Student: The target is a DUF6265 domain-containing protein: MGGSMMGAFKLVVEDQVQFYEIETISQVNDTLMFRLKHFNKDLTGWEEKDKTVDFKLVKVTDNKVYFNGLTLERINDNEINIYVAIEQEGNTTEEKFNYKRVE

The starting antibody Fv, numbered sequentially along its heavy (HC) and light (LC) chains, is: VH: QVQLVQSGAEVKKPGSSVKVSCKASGGSLRNYTVSWVRQAPGQGLEYLGEVLQMSGGANYNKKFKGRVTITADKSTSTAYMELSSLRSEDTAVYYCARAEFYYHYLIRYNDYWGQGTMVTVSS VL: DVVMTQSPLSLPVTLGQPASISCRSSQSLLGRNGIAELNWFQQRPGQSPRRLIYKVNFKSSGVPDRFSGSGSGTDFTLKISRVEAEDVGVYYCMQSDLFRWTFGQGTKLEIK

A model of the two together, with the target as the first chain:
Amino acid sequence: MGGSMMGAFKLVVEDQVQFYEIETISQVNDTLMFRLKHFNKDLTGWEEKDKTVDFKLVKVTDNKVYFNGLTLERINDNEINIYVAIEQEGNTTEEKFNYKRVE
Amino acid sequence: QVQLVQSGAEVKKPGSSVKVSCKASGGSLRNYTVSWVRQAPGQGLEYLGEVLQMSGGANYNKKFKGRVTITADKSTSTAYMELSSLRSEDTAVYYCARAEFYYHYLIRYNDYWGQGTMVTVSS
Amino acid sequence: DVVMTQSPLSLPVTLGQPASISCRSSQSLLGRNGIAELNWFQQRPGQSPRRLIYKVNFKSSGVPDRFSGSGSGTDFTLKISRVEAEDVGVYYCMQSDLFRWTFGQGTKLEIK
């Protein structure tokens, strides 16, 4: 049986929370799925109740998990990088987000 | 194709306020920002602030903090900029610009600009 | 706040000749991901601004090949390899910090 992971992100500008994001990685049918939703400060959601933003597994290597549109890179047991592919006007760039384990 | 249409030109007296609208049509209804920029006659571009459409959170250039209020109405896809305590030096063309903003894409692009709204402050 | 300083402020150029505009920031523009959020805008007379370049060197859709951007850290350059009559206007560099924009003073490009 597959396990799951979860993460959370919040954007703060000038000491004001702009939004929250909750992410999960879980096994769905014999593959992995990275899913997320966004929430306002009062927990009203951006996505419809039964909708998520989804990234399907493409490939796994020793230290990376590739999803369709983002890649997780294991740094160590407590730290990962998430690289997000951004398509803008026919060009593709990559943004790096560093995540740390929280106890 | 996204189009931004702004409200019409205004003539105001010193000490009053003005509220300029920016309505978007077409394009994605995902999370985006609406930024406001002004240009006094013969001068360069000056940023006023922005609003994050889905949350209503606004961020302001500190030069204008206390005088500017930027809001969004997601049901009508319309953003507003209100500038109070007008002075003659607030005479400018006011532009809105929409950029799509997505969670892990903390990248905004601003390909969509409104046509500008002339605000004239005179006695 | 980040201050963006352009040079020159006035740039008369002969048709067909190259043009170069410099932009310097008061602090490094390396964002949290190591990518500078440095943009170049063109404003033709009587028109709204138009983005030419984003993230230092990426061209926006429909921007001619003669435009290119370069630079890193605090020093950035917009180049036009062969100036055409339609290039007349004012060019602005702009940094886009998260939710905060800062423009350079503008460079007026004219045909001599």

Tutor: All structures and effects here are computed predictions, and real binding may differ.

Student: Is it true that HC Tyr102Met + HC Tyr105Val + LC Phe99Met would leave binding unaffected?

Tutor: Yes, predicted binding is essentially unaffected. Neither tyrosine has a steady contact, while LC Phe99 rests on target Leu11 and Val13. The variant's placement is uncertain, so its contacts are unknown.

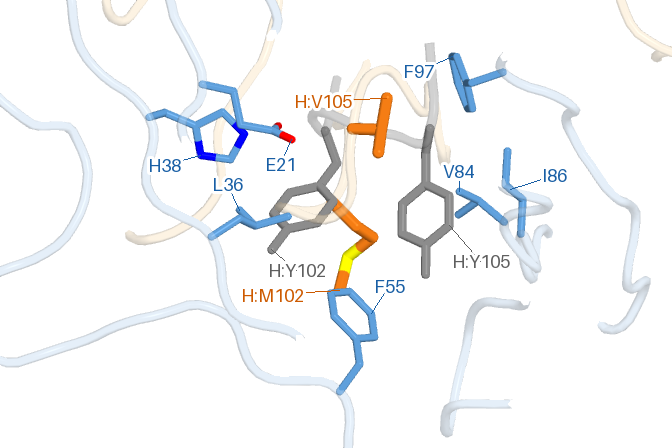
HC Tyr105Val and HC Tyr102Met overlaid on the parent pose near target Leu36 and Val84, with old side chains gray, new ones orange and target residues blue. Throughout, dashed lines are the polar contacts of just the one model drawn; the text counts only contacts that most of the models share.

Student: What's the verdict on HC Ser55Val + HC Leu106Phe + LC Asn33Trp?

Tutor: Unfavourable, with weaker predicted binding. LC Asn33 hydrogen-bonds to target Glu95 and the Lys96 backbone, whereas the other two hardly reach the target. Tryptophan may not fit that polar site, but there is no reliable pose to confirm it.

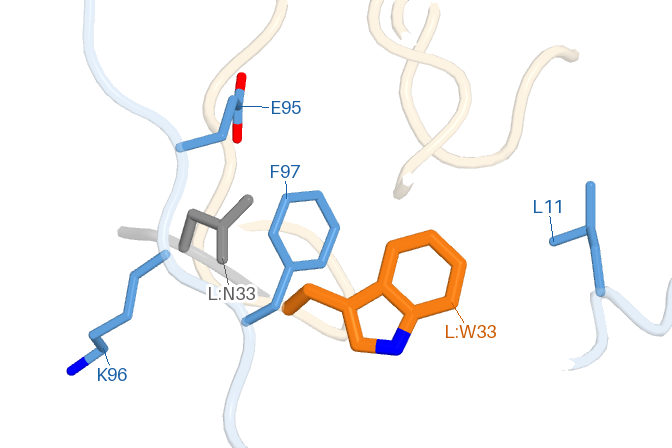
LC Asn33Trp overlaid on the parent pose near target Glu95 and Lys96.

Student: What outcome is expected for HC Leu52Ile + HC Phe101Met + HC Ile107Val?

Tutor: Likely comparable to the parent sequence. HC Ile52 loses target Phe19, HC Met101 gains Trp46, and HC Val107 keeps Ile86 and Glu95. These hydrophobic exchanges may balance out.

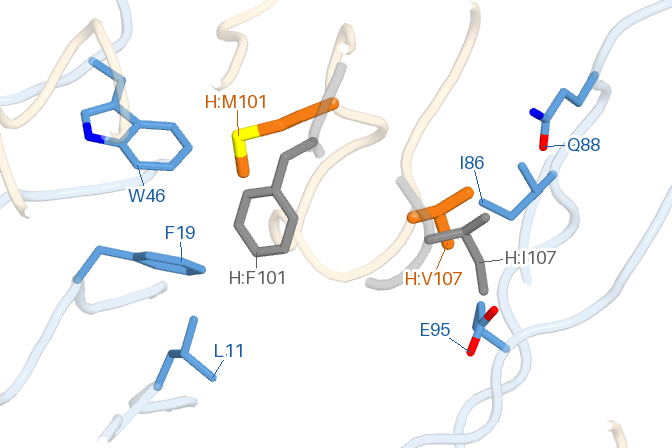
HC Ile107Val and HC Phe101Met with target Trp46, Ile86 and Glu95.

Student: Does HC Met54Ile + HC Tyr103Gly + HC Tyr105His make it bind better?

Tutor: No, predicted binding stays about the same. HC His105 gains a hydrogen bond to target Glu21 and meets Leu36 and Val84. Possibly offsetting this, HC Ile54 loses a backbone bond to target Asn40, and HC Gly103 only grazes His38.

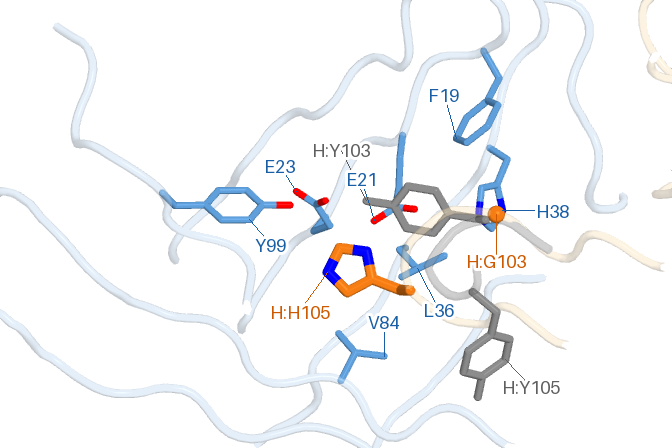
HC Tyr105His and HC Tyr103Gly near target Glu21 and His38, with the parent overlaid on the new pose.

Student: Would HC Tyr103His + HC Tyr109Leu + LC Asn33His leave binding unaffected?

Tutor: Yes, essentially, as modelled. HC His103 leaves target His38 to hydrogen-bond with Glu21, and HC Leu109 exchanges packing against target Gln88 for a backbone bond. LC His33 loses the hydrogen bond to target Glu95, so the polar changes may cancel.

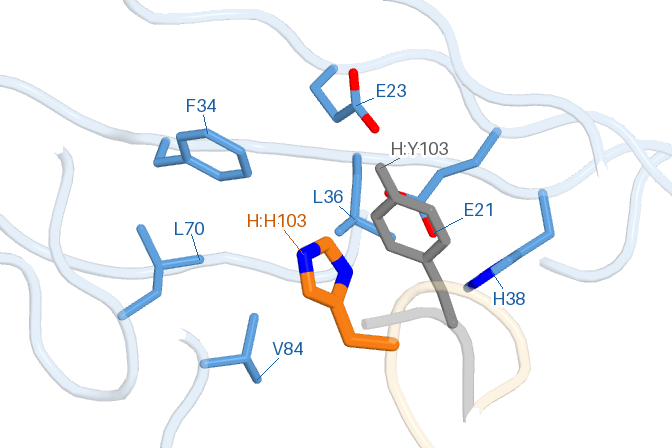
HC Tyr103His with target Glu21, Leu36 and Val84.

Student: What's the verdict on HC Tyr105Phe + HC Asp111Asn + LC Arg32Tyr?

Tutor: Neutral, with predicted binding unchanged. HC Phe105 reaches the target's hydrophobic Phe34, Leu36 and Leu70, HC Asn111 removes a negative charge near target Glu89, and LC Tyr32 lies against target Phe97. These contacts don't explain why nothing improves.

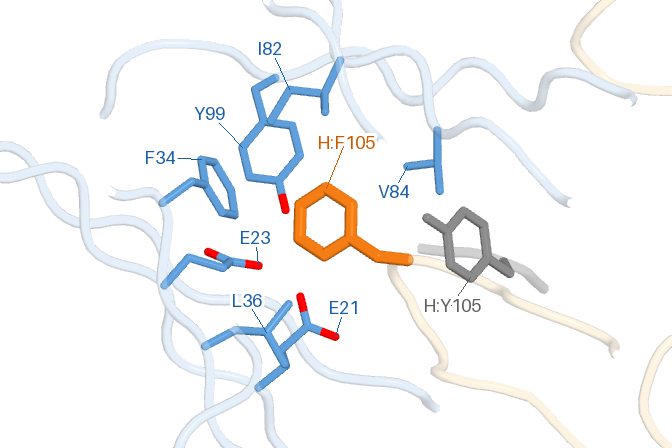
HC Tyr105Phe near target Phe34 and Leu36, with the parent overlaid on the new pose.

Student: How should HC Asn59Asp + HC Tyr105Asn + LC Phe99Tyr compare with the parent sequence?

Tutor: Binding is expected to be impaired. HC Asn59 and LC Phe99 both touch target Val13, where added charge or polarity may be unwelcome. That is tentative, since the variant can't be placed reliably.

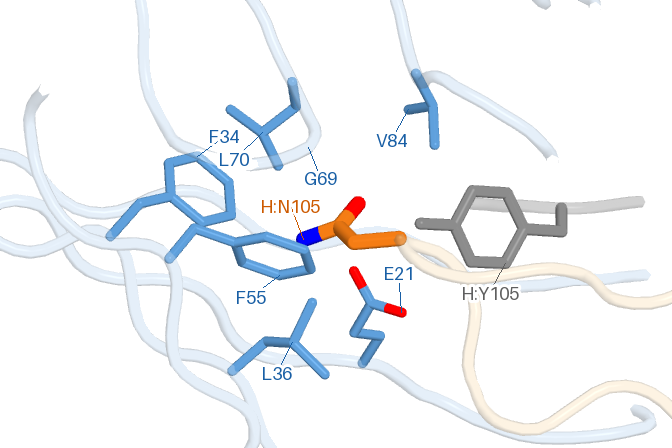
HC Tyr105Asn overlaid on the parent pose near target Phe34 and Leu36.

Student: Does HC Met54Arg + HC Gly57Ile + HC His104Phe improve binding?

Tutor: Yes, predicted binding goes up, and this becomes the parent sequence. HC His104 touches target Glu21, Val84 and Phe97; phenylalanine extends to Phe34, Leu36 and Tyr99, a largely hydrophobic pocket that plausibly prefers a nonpolar ring. HC Arg54 also bonds to the target's Trp46 backbone and HC Ile57 meets Gln16 and Gln18, so no mutation earns sole credit.

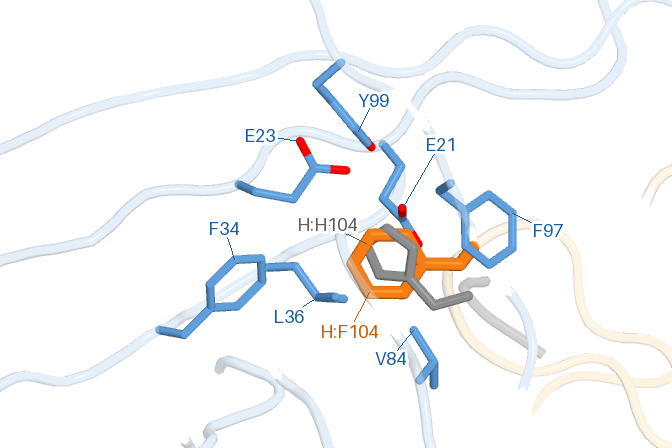
HC His104Phe with target Phe34, Leu36, Phe97 and Tyr99.

Student: Is it true that HC Tyr103Pro + HC Tyr105His would leave binding unaffected?

Tutor: No, predicted binding rises sharply, and both are carried forward. HC Pro103 gives up target Leu36 and Phe55 but bonds through its backbone to His38, and may stiffen the loop. Where tyrosine touches target Phe9 and Leu11, HC His105 nestles among Phe9, Phe97 and Tyr99, hydrogen-bonding to Tyr99 and, by its backbone, Glu21. A small polar ring seems suited to this mixed site, though the same mutation gives no net gain alongside HC Gly103 in the earlier loop.

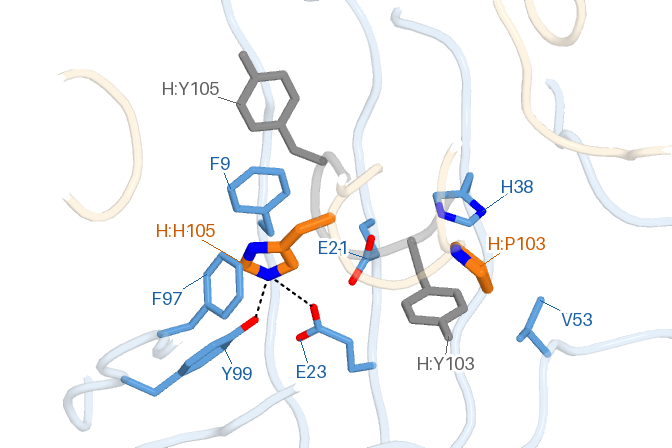
HC Tyr105His and HC Tyr103Pro with target Phe9, Glu21, His38 and Tyr99.

Student: What's the verdict on HC Phe104Ile + HC His105Val?

Tutor: Very unfavourable, with much weaker predicted binding. HC Ile104 no longer reaches target Leu70, Ile82, Phe97 or Tyr99. HC Val105 keeps only target Phe97 and loses the hydrogen bonds. Branched side chains probably can't fill the space these rings occupy.

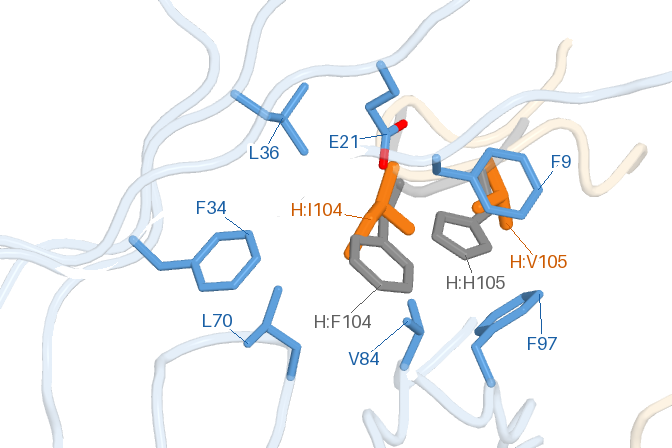
HC Phe104Ile and HC His105Val with target Phe34, Leu70 and Phe97.

Student: What outcome is expected for HC Leu106Ile + LC Tyr54Asn + LC Ser61His?

Tutor: Predicted binding is greatly impaired. HC Ile106 loses target Trp46, and the shorter LC Asn54 gives up tyrosine's hydrogen bonds to target Asn91 and the Gln88 backbone. An added bond from LC His61 to target Glu89 apparently can't compensate.

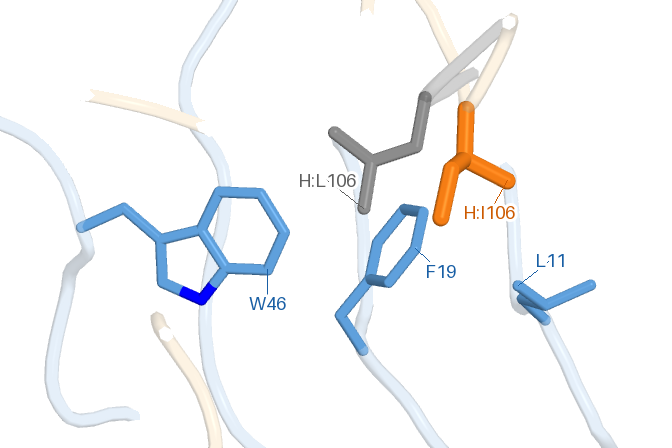
HC Leu106Ile with target Phe19 and Trp46.

Student: Does HC Leu106Phe + HC Ile107Val make it bind better?

Tutor: No, it is predicted to bind worse. HC Phe106 trades target Trp46 for Leu11, and HC Val107 trades target Val84 for Glu95. Valine is tolerated in the starting design, so either the remodelled loop is more demanding or phenylalanine may be responsible.

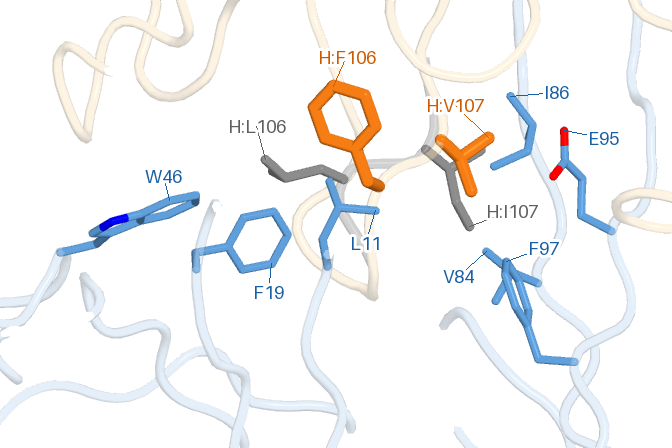
HC Ile107Val and HC Leu106Phe with target Leu11, Trp46 and Val84.

Student: Would HC Pro103Asn + LC Tyr54Asp + LC Ser61Tyr leave binding unaffected?

Tutor: No, predicted binding drops steeply. HC Asn103 keeps the backbone bond to target His38, but the LC mutations lose hydrogen bonds to target Gln88, Glu89 and Asn91. Aspartate also brings negative charge toward an acidic region. Losing LC Tyr54 is again a suspect, though not isolated.

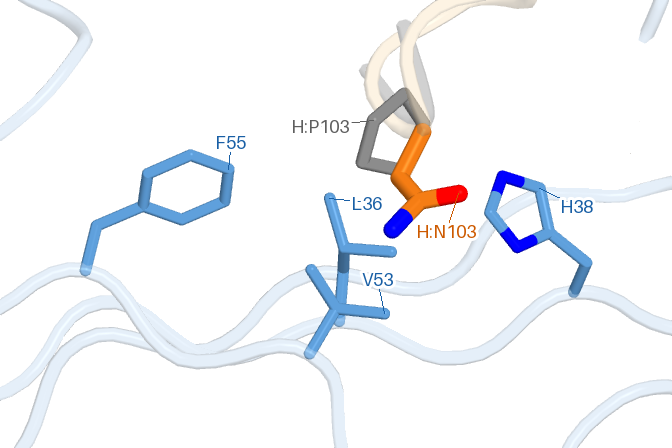
HC Pro103Asn with target His38 and Val53.

Student: What's the verdict on HC Asn31Tyr + HC Asn110Gly + LC Leu98Pro?

Tutor: Favourable: predicted binding improves, making this the parent sequence. HC Asn31 only brushes target Trp46, whereas the longer tyrosine lies against His38 and Trp46 and hydrogen-bonds to Glu47. LC Pro98 keeps target Leu11 and takes over Val13 from LC Phe99, while HC Gly110 makes little contact. The tyrosine is a plausible contributor, but loop shape may matter too.

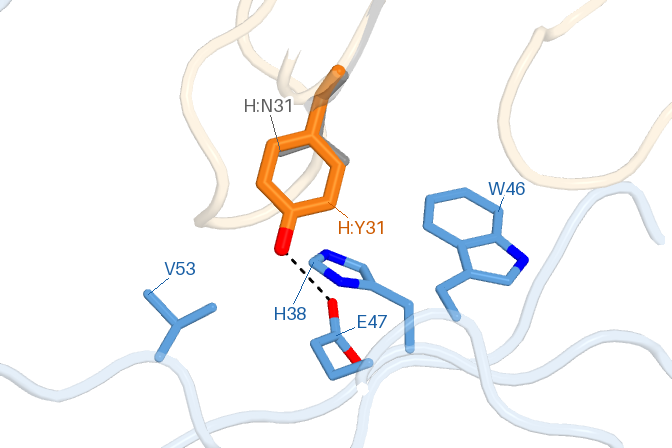
HC Asn31Tyr with target His38, Trp46 and Glu47.

Student: How should HC Ile57Tyr + LC Phe58Val + LC Lys59Ala compare with that parent sequence?

Tutor: Binding is expected to be far weaker. HC Tyr57 adds target Lys41, but LC Val58 loses the ring's contact with target Asn91 and Thr93, and LC Ala59 loses a backbone bond to Asn91. The binder also shifts, perhaps because that edge is no longer held.

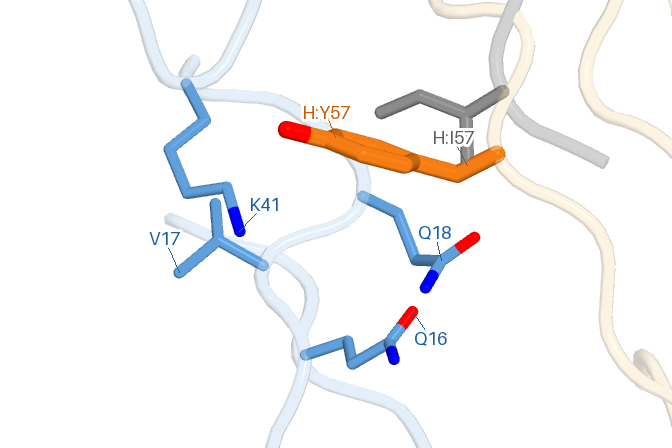
HC Ile57Tyr with target Gln18 and Lys41.

Student: Does HC Ser55Gly + LC Glu37Tyr improve binding?

Tutor: No, modelled binding stays about the same. LC Tyr37 replaces a like-charge pairing with target Glu95 by a hydrogen bond, while HC Gly55 loosens contact with target Trp46. The effects may cancel or both be small.

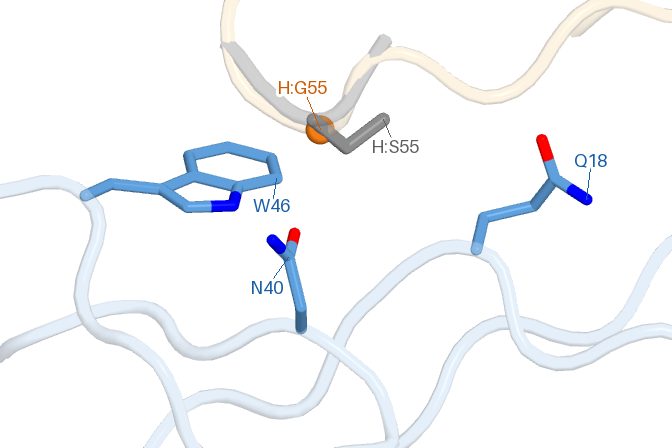
HC Ser55Gly with target Asn40 and Trp46.

Student: Is it true that HC Val34Ile + LC Phe58Tyr + LC Lys59Arg would leave binding unaffected?

Tutor: No, predicted binding falls greatly. Both LC positions keep their contacts around target Asn91, and HC Ile34, like valine, has no steady contact. Elsewhere, HC Tyr31 loses target His38 and HC Tyr102 loses target Phe55, but other contacts form, leaving the large drop poorly explained.

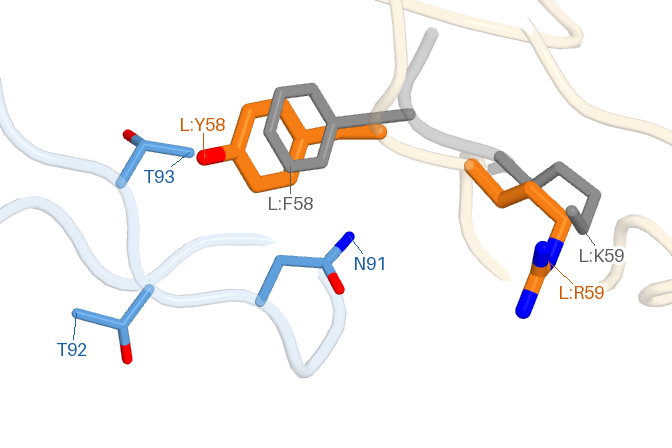
LC Phe58Tyr and LC Lys59Arg with target Asn91 and Thr93.

Student: What's the verdict on HC Leu52Ile + HC Ser55Gly?

Tutor: Neutral in the prediction, so neither is kept. HC Ile52 still touches target Trp46, while HC Gly55 exchanges that residue for a backbone bond to target Asn40, apparently an even trade.

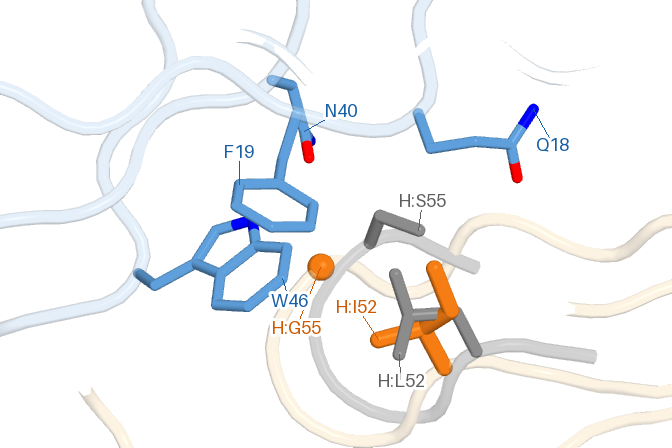
HC Leu52Ile and HC Ser55Gly with target Asn40 and Trp46.

Student: Which design is best overall?

Tutor: The one with HC Asn31Tyr + Met54Arg + Gly57Ile + Tyr103Pro + His104Phe + Tyr105His + Asn110Gly and LC Leu98Pro. Its interface is confidently modelled, and it is predicted to bind far better than the start: VH: QVQLVQSGAEVKKPGSSVKVSCKASGGSLRYYTVSWVRQAPGQGLEYLGEVLQRSGIANYNKKFKGRVTITADKSTSTAYMELSSLRSEDTAVYYCARAEFYPFHLIRYGDYWGQGTMVTVSS VL: DVVMTQSPLSLPVTLGQPASISCRSSQSLLGRNGIAELNWFQQRPGQSPRRLIYKVNFKSSGVPDRFSGSGSGTDFTLKISRVEAEDVGVYYCMQSDPFRWTFGQGTKLEIK

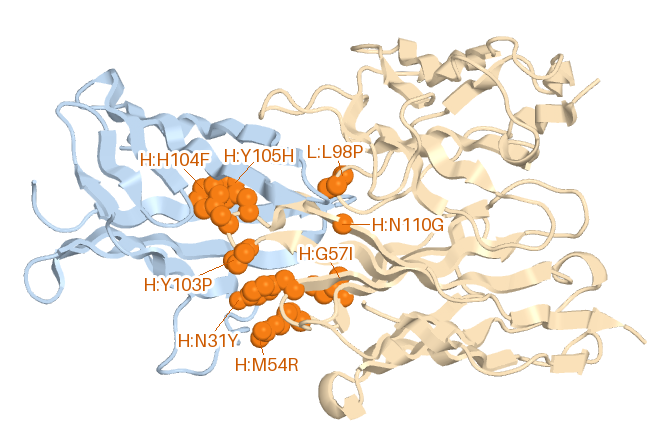
The final complex, with the target pale blue, the binder pale orange and mutated side chains as orange spheres.

Student: What does this target want from a binder?

Tutor: The predictions favour an HC loop that fills its hydrophobic pocket: aromatic HC Phe104 against target Phe34, Leu36 and Val84, with HC Pro103 and the polar ring of HC His105 making hydrogen bonds on either side, followed by aliphatic HC Leu106 and HC Ile107. Around target Trp46, they favour long side chains that both pack and hydrogen-bond, as HC Tyr31 and HC Arg54 do. Along target Gln88 to Thr93, they favour keeping the rings of LC Tyr54 and LC Phe58, together with LC Lys59.

They argue against replacing the pocket's rings with branched side chains, shrinking those LC aromatics, or assuming conservative swaps are safe. Because the mutations come in groups, each single-position preference remains an inference.